# Mutating a minibinder against a HipA N-terminal domain-containing protein

The target is the HipA N-terminal domain-containing protein from *Clostridium gasigenes*.

Target sequence: MSKEYILKAKDVTLGIITYNEIEDRFSFGAINKKDNYRLYPVRFYGLEPLGTLNLDKIVTDDDIRCFLEDRTYPRNRQGLSEILRELNMQEWNLVDFCDKTRMINLMDYYWLARNEKELAHKFITRE

Starting binder: SRAEADALEAELEELAEELEAKFGVRVELRRDEDPDDFTIEFSSEKDDEAAFIAARQVELFVLEKFRPRYPAFLNPIEIDGRPSFRLSIRSRQ

In silico complex, binder last:
Amino acid sequence: MSKEYILKAKDVTLGIITYNEIEDRFSFGAINKKDNYRLYPVRFYGLEPLGTLNLDKIVTDDDIRCFLEDRTYPRNRQGLSEILRELNMQEWNLVDFCDKTRMINLMDYYWLARNEKELAHKFITRE
Amino acid sequence: SRAEADALEAELEELAEELEAKFGVRVELRRDEDPDDFTIEFSSEKDDEAAFIAARQVELFVLEKFRPRYPAFLNPIEIDGRPSFRLSIRSRQ
Repeated sequence: MSKEYILKAKDVTLGIITYNEIEDRFSFGAINKKDNYRLYPVRFYGLEPLGTLNLDKIVTDDDIRCFLEDRTYPRNRQGLSEILRELNMQEWNLVDFCDKTRMINLMDYYWLARNEKELAHKFITRE
Repeated sequence: SRAEADALEAELEELAEELEAKFGVRVELRRDEDPDDFTIEFSSEKDDEAAFIAARQVELFVLEKFRPRYPAFLNPIEIDGRPSFRLSIRSRQ
């Protein structure tokens, strides 16, 4: 059983983040990475020492978790219990944050759409 | 805390020299109004794609150095007509 999230940069679809509920593991499948390579999260590249990009890097579970964790509340945040209650969550859970917050962050335009029809202007108020 | 913010600022000043040496960028460090938040503005003398790659290397290096407390967010900007980058370093609170 798995969950799928469409990773977007504003209204550009970058690919699909898949969560395998049995293995507790994320994976990522890029869409048009060659055309949109400048838009991808930095952890989703291989960065070669000689200043070249490796677009064929297999994005790991750790790469994805780091990207997602940077855009949500830390586990030791003051007032976390109130935040979780407002989100109808019993405990800190990264997958639940994907479902409930869409991983929106005010400092960039990355977010998780549930389907291709969803548009950034309904969820991200910053232009 | 003030002591934590001062320690971070000193670390970032040392980091600026390291970034310039490792990635061939010119760095300017700014402290934002929030004492726990900082901005690194930088540019590369390299061509378009190489400049972009250097910026991503800077971004990743900073992210790994300050994890998990201070995530960082890279945005392209323009400084005096020159293509540049802003890396916003923010406390997660």

Every structure and binding outcome here comes from prediction, and nothing was measured.

## 1. What does R67→K + Q93→A do to the starting binder?

In the parent, meaning the best design so far, loop residue R67 forms salt bridges with target E69 and D70, touches target C66 and lies near target R43. Binder Q93 only grazes the target.

The modelled interface deteriorates, and the parent is kept. Neither new residue holds a steady contact, perhaps because lysine cannot span two carboxylates as arginine's broad guanidinium group can.

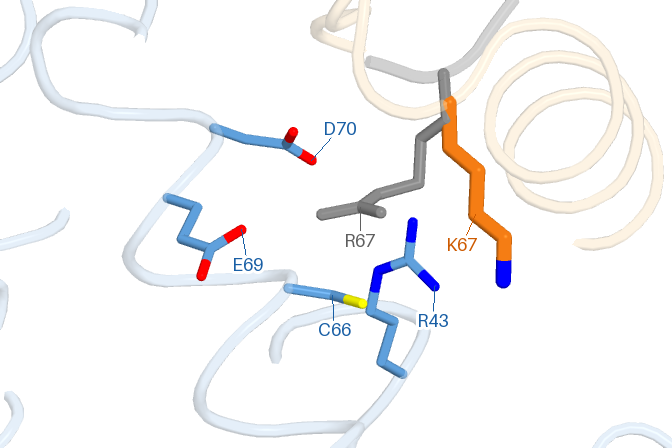
R67→K, with the old side chain gray, the new one orange and target R43, C66, E69 and D70 blue. In every panel, a dashed line is a polar contact in that particular model; a bond that most other predictions lack is treated as absent in the text.

## 2. How does F52→Q + Q57→N + N75→A fare?

On the binder's second helix, F52 rests against target Y37 and R38, while Q57 touches target L47 and hydrogen-bonds to the target's E48 backbone. Binder N75 brushes target M107.

This variant ranks far lower, with no reliable placement on the target. Losing an aromatic face and shortening a hydrogen-bonding side chain may both contribute.

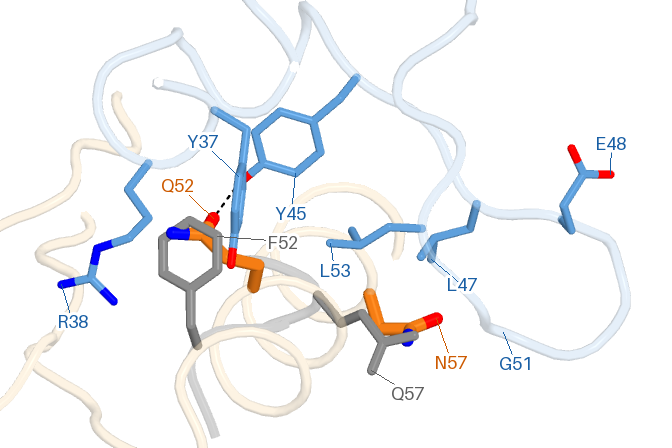
F52→Q + Q57→N near target Y37, R38, L47 and E48.

## 3. What follows from I53→K + R56→W?

On the same helix, I53 lies against target G51 and L53. Binder R56 hydrogen-bonds to the backbone of target R38 and Y40 and touches target V42 and L47.

The pair is computed to be highly unfavorable, and the pose becomes uncertain. Plausibly, lysine puts charge on a nonpolar patch, while tryptophan cannot reproduce arginine's hydrogen bonds.

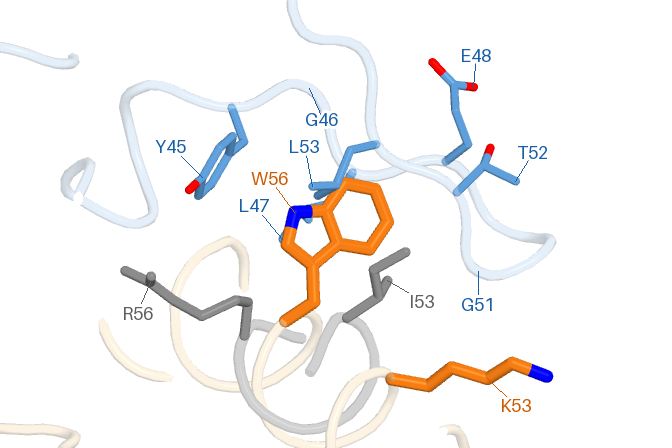
I53→K + R56→W laid onto the parent's pose, beside target Y45, L47, G51 and L53.

## 4. What happens with E49→K + R67→A?

Binder E49 hydrogen-bonds to target Y37, and binder R67 bridges target E69 and D70.

The modelled interaction gets much weaker. K49 still reaches target Y37, but A67 has no steady partner, the pose shifts and binder E64 loses its salt bridge to target R43. Either the charge reversal or the missing arginine could be responsible.

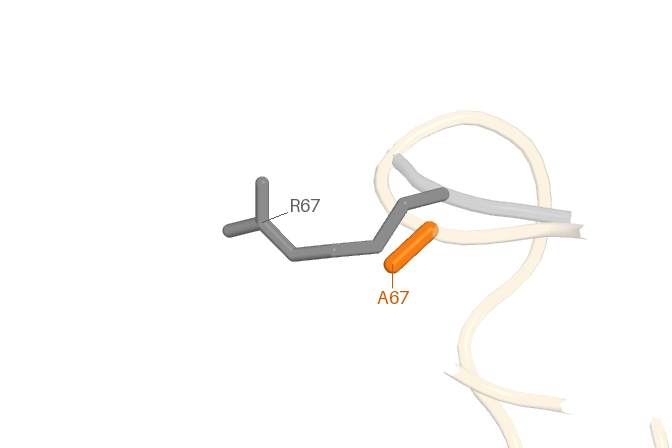
R67→A, with the parent laid onto the new pose.

## 5. Where does F52→R + R92→I rank?

Binder F52 covers target Y37 and R38, while loop residue R92 hydrogen-bonds to the target's E69 backbone and touches target P74.

It ranks far lower than the parent. No dependable pose emerges, though repulsion between the new arginine and target R38 is one possible cause.

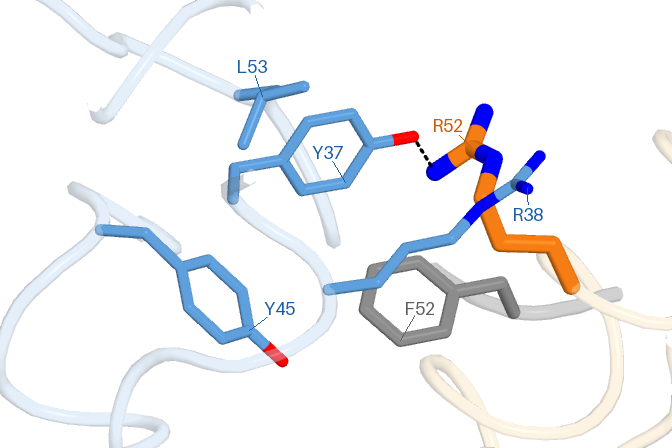
F52→R among target Y37, R38, Y45 and L53.

## 6. What is the effect of E14→A + F23→M?

Both residues belong to the binder's first helix, and neither steadily contacts the target.

The modelled interface improves, making this the new parent. M23 meets target G51, binder E18 and L19 settle against target L50, and binder F52 reaches target L53. Flexible methionine may let the helix approach this target loop, although A14, still out of contact, could also contribute.

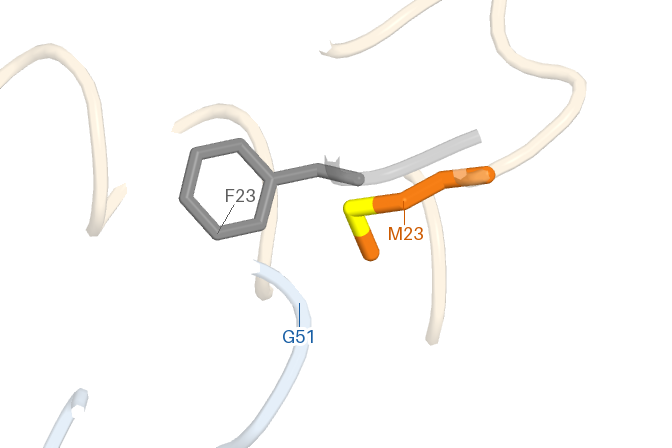
F23→M beside target G51, with the previous parent laid onto the new pose.

## 7. How does E49→F + E59→F compare with the parent?

Binder E49 now has a salt bridge to target R38 as well as its hydrogen bond to target Y37. Binder E59 leans on target V42.

The modelled interface deteriorates sharply, leaving no trustworthy pose. Phenylalanine cannot supply E49's polar bonds, and the two rings may also fit poorly.

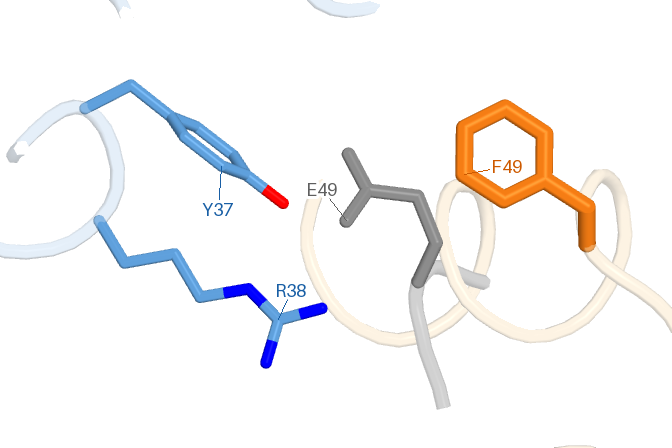
E49→F laid onto the parent's pose, near target Y37 and R38.

## 8. What comes of D48→E + F52→L + R56→Q + L63→T?

Along the second helix, D48 pairs with target R38, and F52 touches target Y37, R38 and L53. Binder R56 engages target Y40, V42 and L47, while binder L63 skims the surface.

Together they are computed to be very unfavorable. Q56 hydrogen-bonds to target Y45 and T63 meets target R43, but E48 loses the salt bridge, L52 keeps only target R38, and first-helix contacts disappear. Smaller side chains at 52 and 56 probably fill the site less well.

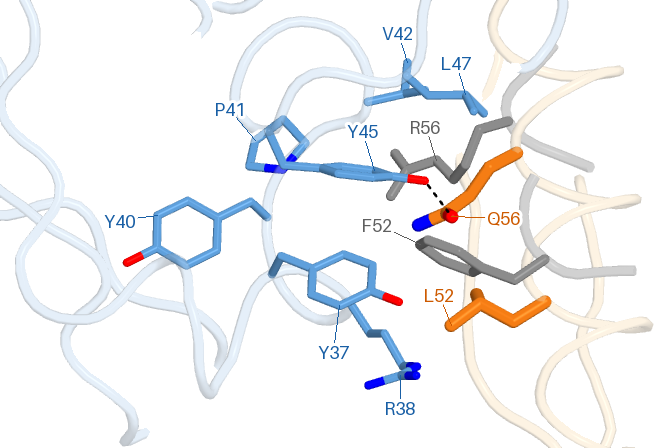
R56→Q + F52→L with target Y37, R38, Y40, V42, Y45 and L47.

## 9. What about D48→T + F52→M + E59→Q?

Binder D48 and F52 both engage target R38, and binder E59 touches target V42.

The ranking is essentially unchanged, so the parent stays. T48 gives up the salt bridge, but M52 still covers target Y37 and R38, and Q59 retains target V42. That bridge seems dispensable here, and methionine appears an adequate nonpolar substitute for the ring.

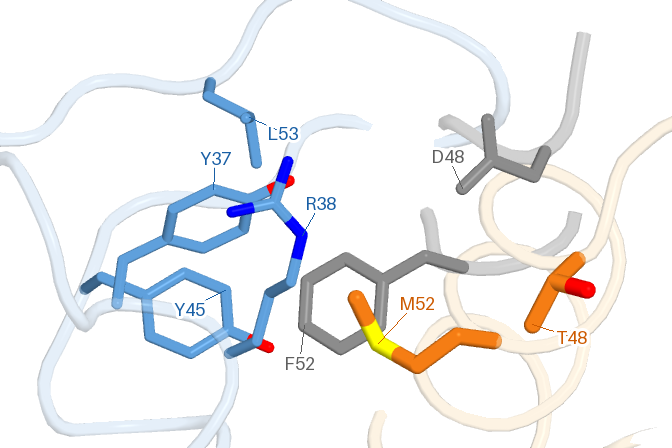
F52→M + D48→T near target Y37, R38, Y45 and L53.

## 10. How does the interface respond to F52→L + R56→M + E59→R + L60→E?

Binder F52 sits against target Y37, R38 and L53. The other three surround target V42, with R56 and L60 also touching target L47.

The modelled interaction gets far weaker, and the binder cannot be placed reliably. Likely costs include a carboxylate on a hydrophobic patch and the loss of R56's hydrogen bond.

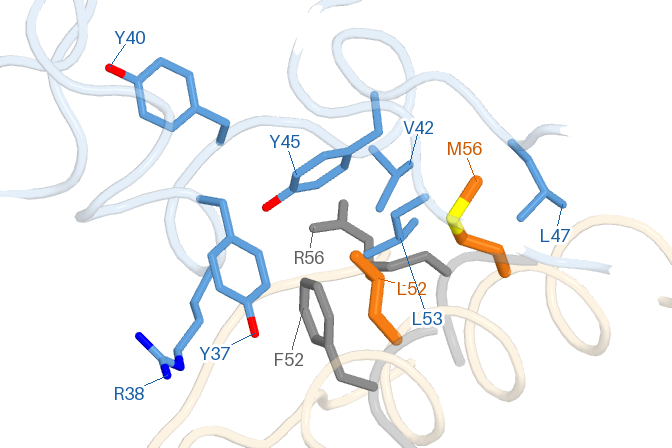
R56→M + F52→L with target Y37, R38, V42 and L47.

## 11. What does Q57→H + F73→Q bring?

Binder Q57 hydrogen-bonds to the backbone of target L47 and T52 and touches target L50. F73, on the binder's third strand, contacts target N105, M107 and D108.

The variant ranks about level and is not kept. H57 nestles against target L47, L50 and G51, bonding to the G51 and T52 backbone, while Q73 retains only target M107. A gain at one site may offset a loss at the other.

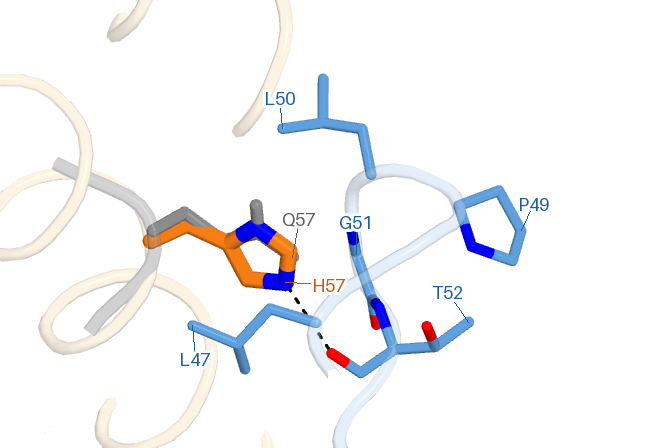
Q57→H beside target L47, L50, G51 and T52.

## 12. How does L15→W + D48→E + E59→M + F73→V turn out?

Binder L15 grazes target L50, D48 pairs with target R38, E59 touches target V42, and F73 meets target N105, M107 and D108.

This combination is computed to be unfavorable. E48 and M59 keep their partners, but V73 loses target N105, W15 finds no steady contact, and binder L19 leaves target L50. Bulky tryptophan might displace the first helix, though its effect is not isolated.

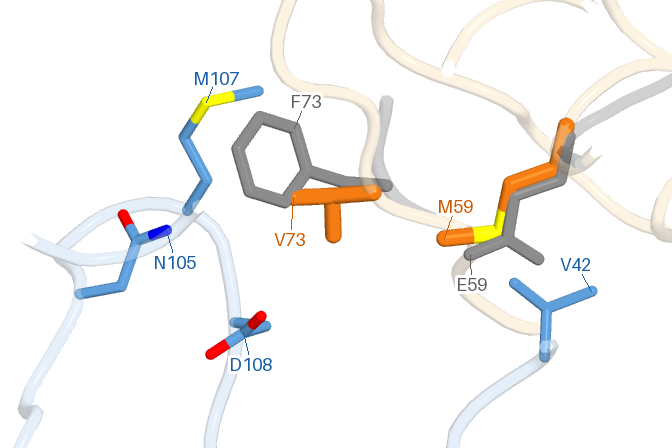
F73→V + E59→M with target V42, N105, M107 and D108.

## 13. Where does K22→R + E64→S land?

Binder K22 lightly brushes target L50, and binder E64 forms a salt bridge with target R43.

The modelled interaction holds about steady, and the parent remains. R22 rests on target L50, while S64 hardly reaches target R43. Either the bridge is worth little or the added packing compensates.

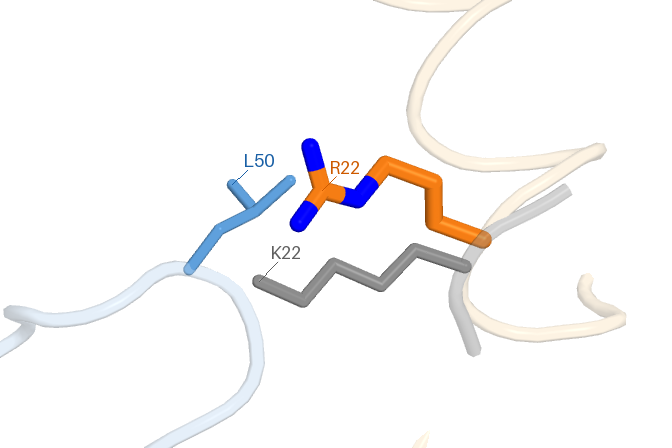
K22→R next to target L50.

## 14. What results from M23→L + Q57→Y + E64→D + F73→Q?

Binder M23 and Q57 hold the target loop around G51, E64 pairs with target R43, and F73 covers the patch around target M107.

The modelled interface deteriorates greatly, with no credible pose. Since variant 11 tolerates Q73, suspicion falls on the other mutations, perhaps a tyrosine too large for the loop.

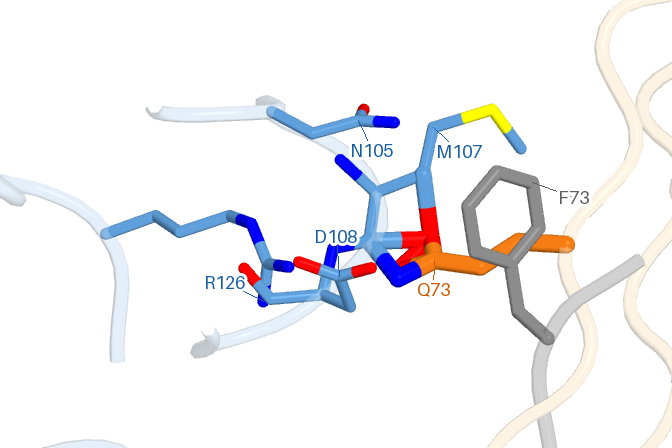
F73→Q near target N105, M107, D108 and R126.

## 15. How does L63→M + R67→Y + F85→A perform?

Binder R67 bridges target E69 and D70, whereas binder L63 and F85 make only glancing contacts.

It ranks lower. Y67 touches target D70 and bonds to its backbone, M63 stays marginal, A85 has no steady contact, and the salt bridges from binder D48 and E64 vanish. Neutral tyrosine probably suits the acidic pair less well than arginine.

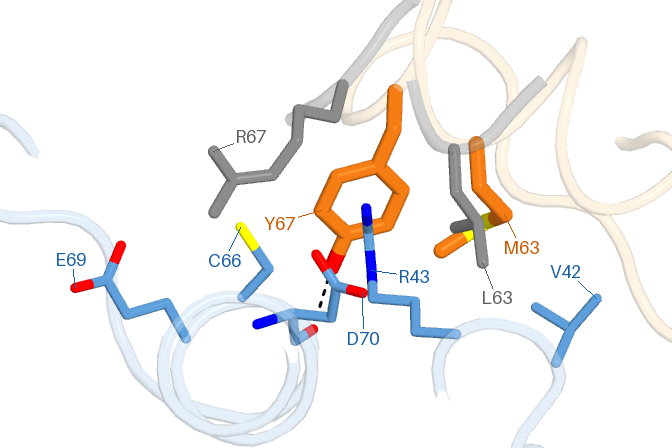
R67→Y + L63→M with target R43, C66, E69 and D70.

## 16. What happens with Q57→H + E64→D + F73→Q + L74→Y?

Binder Q57 bonds to the backbone of target L47 and T52, E64 pairs with target R43, and F73 lies on target M107 and its neighbors. Binder L74 has no steady contact.

The modelled interaction gets stronger, and this becomes the parent. H57 and Q73 repeat their contacts from variant 11, D64 keeps the bridge, and binder F52 and L60 gain target Y45 and R43, respectively. Comparison with variant 11 points to D64, Y74 or both. The shorter acid may draw the helix closer, while any effect of Y74 appears indirect.

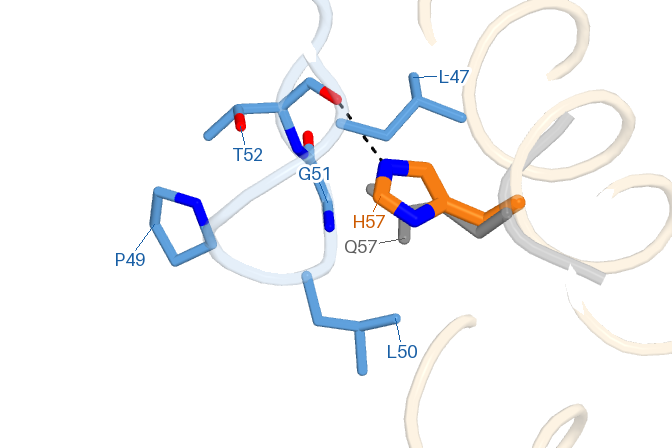
Q57→H among target L47, P49, L50, G51 and T52.

## 17. What is the effect of H57→Y + D64→E + P68→Y?

Binder H57 bonds to the backbone of target G51 and T52, D64 bridges to target R43, and loop residue P68 touches target P74.

The set is computed to be unfavorable. Y57 keeps only target L50, E64 scarcely reaches target R43, and Y68 skims target E69 and D70. The lost hydrogen bonds and salt bridge are plausible causes.

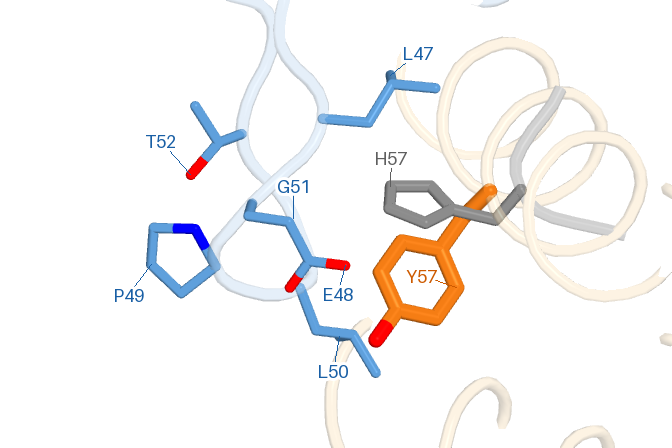
H57→Y beside target L47, L50, G51 and T52.

## 18. How does A55→S + Y70→L + S84→A fare?

Binder loop residue Y70 touches target D70, N105, M107 and D108, hydrogen-bonding to D108. Binder A55 and S84 have no steady target partners.

The modelled interface improves, and all three mutations are kept. L70 trades target D108 for target R71, while S55 and A84 stay out of contact. Leucine may fit more snugly, but the contacts do not clearly explain the gain.

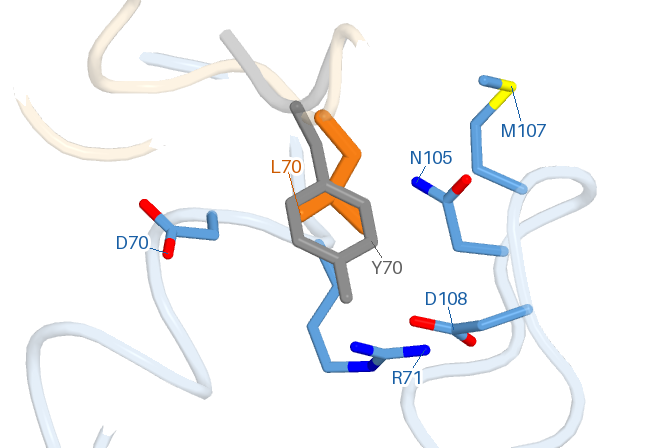
Y70→L with target D70, R71, N105, M107 and D108.

## Which design ranks highest?

Variant 18 does, ranking far higher than the start with a confidently predicted interface. It carries E14→A + F23→M + A55→S + Q57→H + E64→D + Y70→L + F73→Q + L74→Y + S84→A.

Final binder: SRAEADALEAELEALAEELEAKMGVRVELRRDEDPDDFTIEFSSEKDDEAAFIASRHVELFVLDKFRPRLPAQYNPIEIDGRPAFRLSIRSRQ

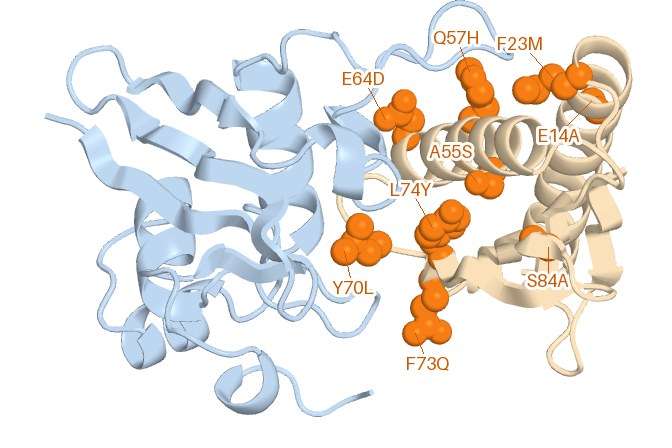
The final complex, with the target pale blue, the binder pale orange and side chains that differ from the start as orange spheres.

## What does this target want from a binder?

Mutations always come in groups here, so preferences at single positions are inferences. The predictions favor a second helix that carries the interface: glutamate at 49 and phenylalanine or methionine at 52 for target Y37 and R38, a nonpolar residue at 53 for target L53, and arginine at 56 with leucine at 60 over target V42 and L47. Histidine or glutamine at 57 supplies hydrogen bonds to the target loop's backbone.

Around that core, they favor arginine at 67 for target E69 and D70, and a first helix lying against target L50 and G51, with methionine at 23. Aspartate at 64, facing target R43, and leucine at 70, near target M107, both appear in improved variants. Binder positions 48, 59 and 73 can accept some neutral polar replacements.

The predictions disfavor variants that replace binder E49, R56 or R67, put polar or charged side chains at 52, 53 or 60, or place tyrosine at 57.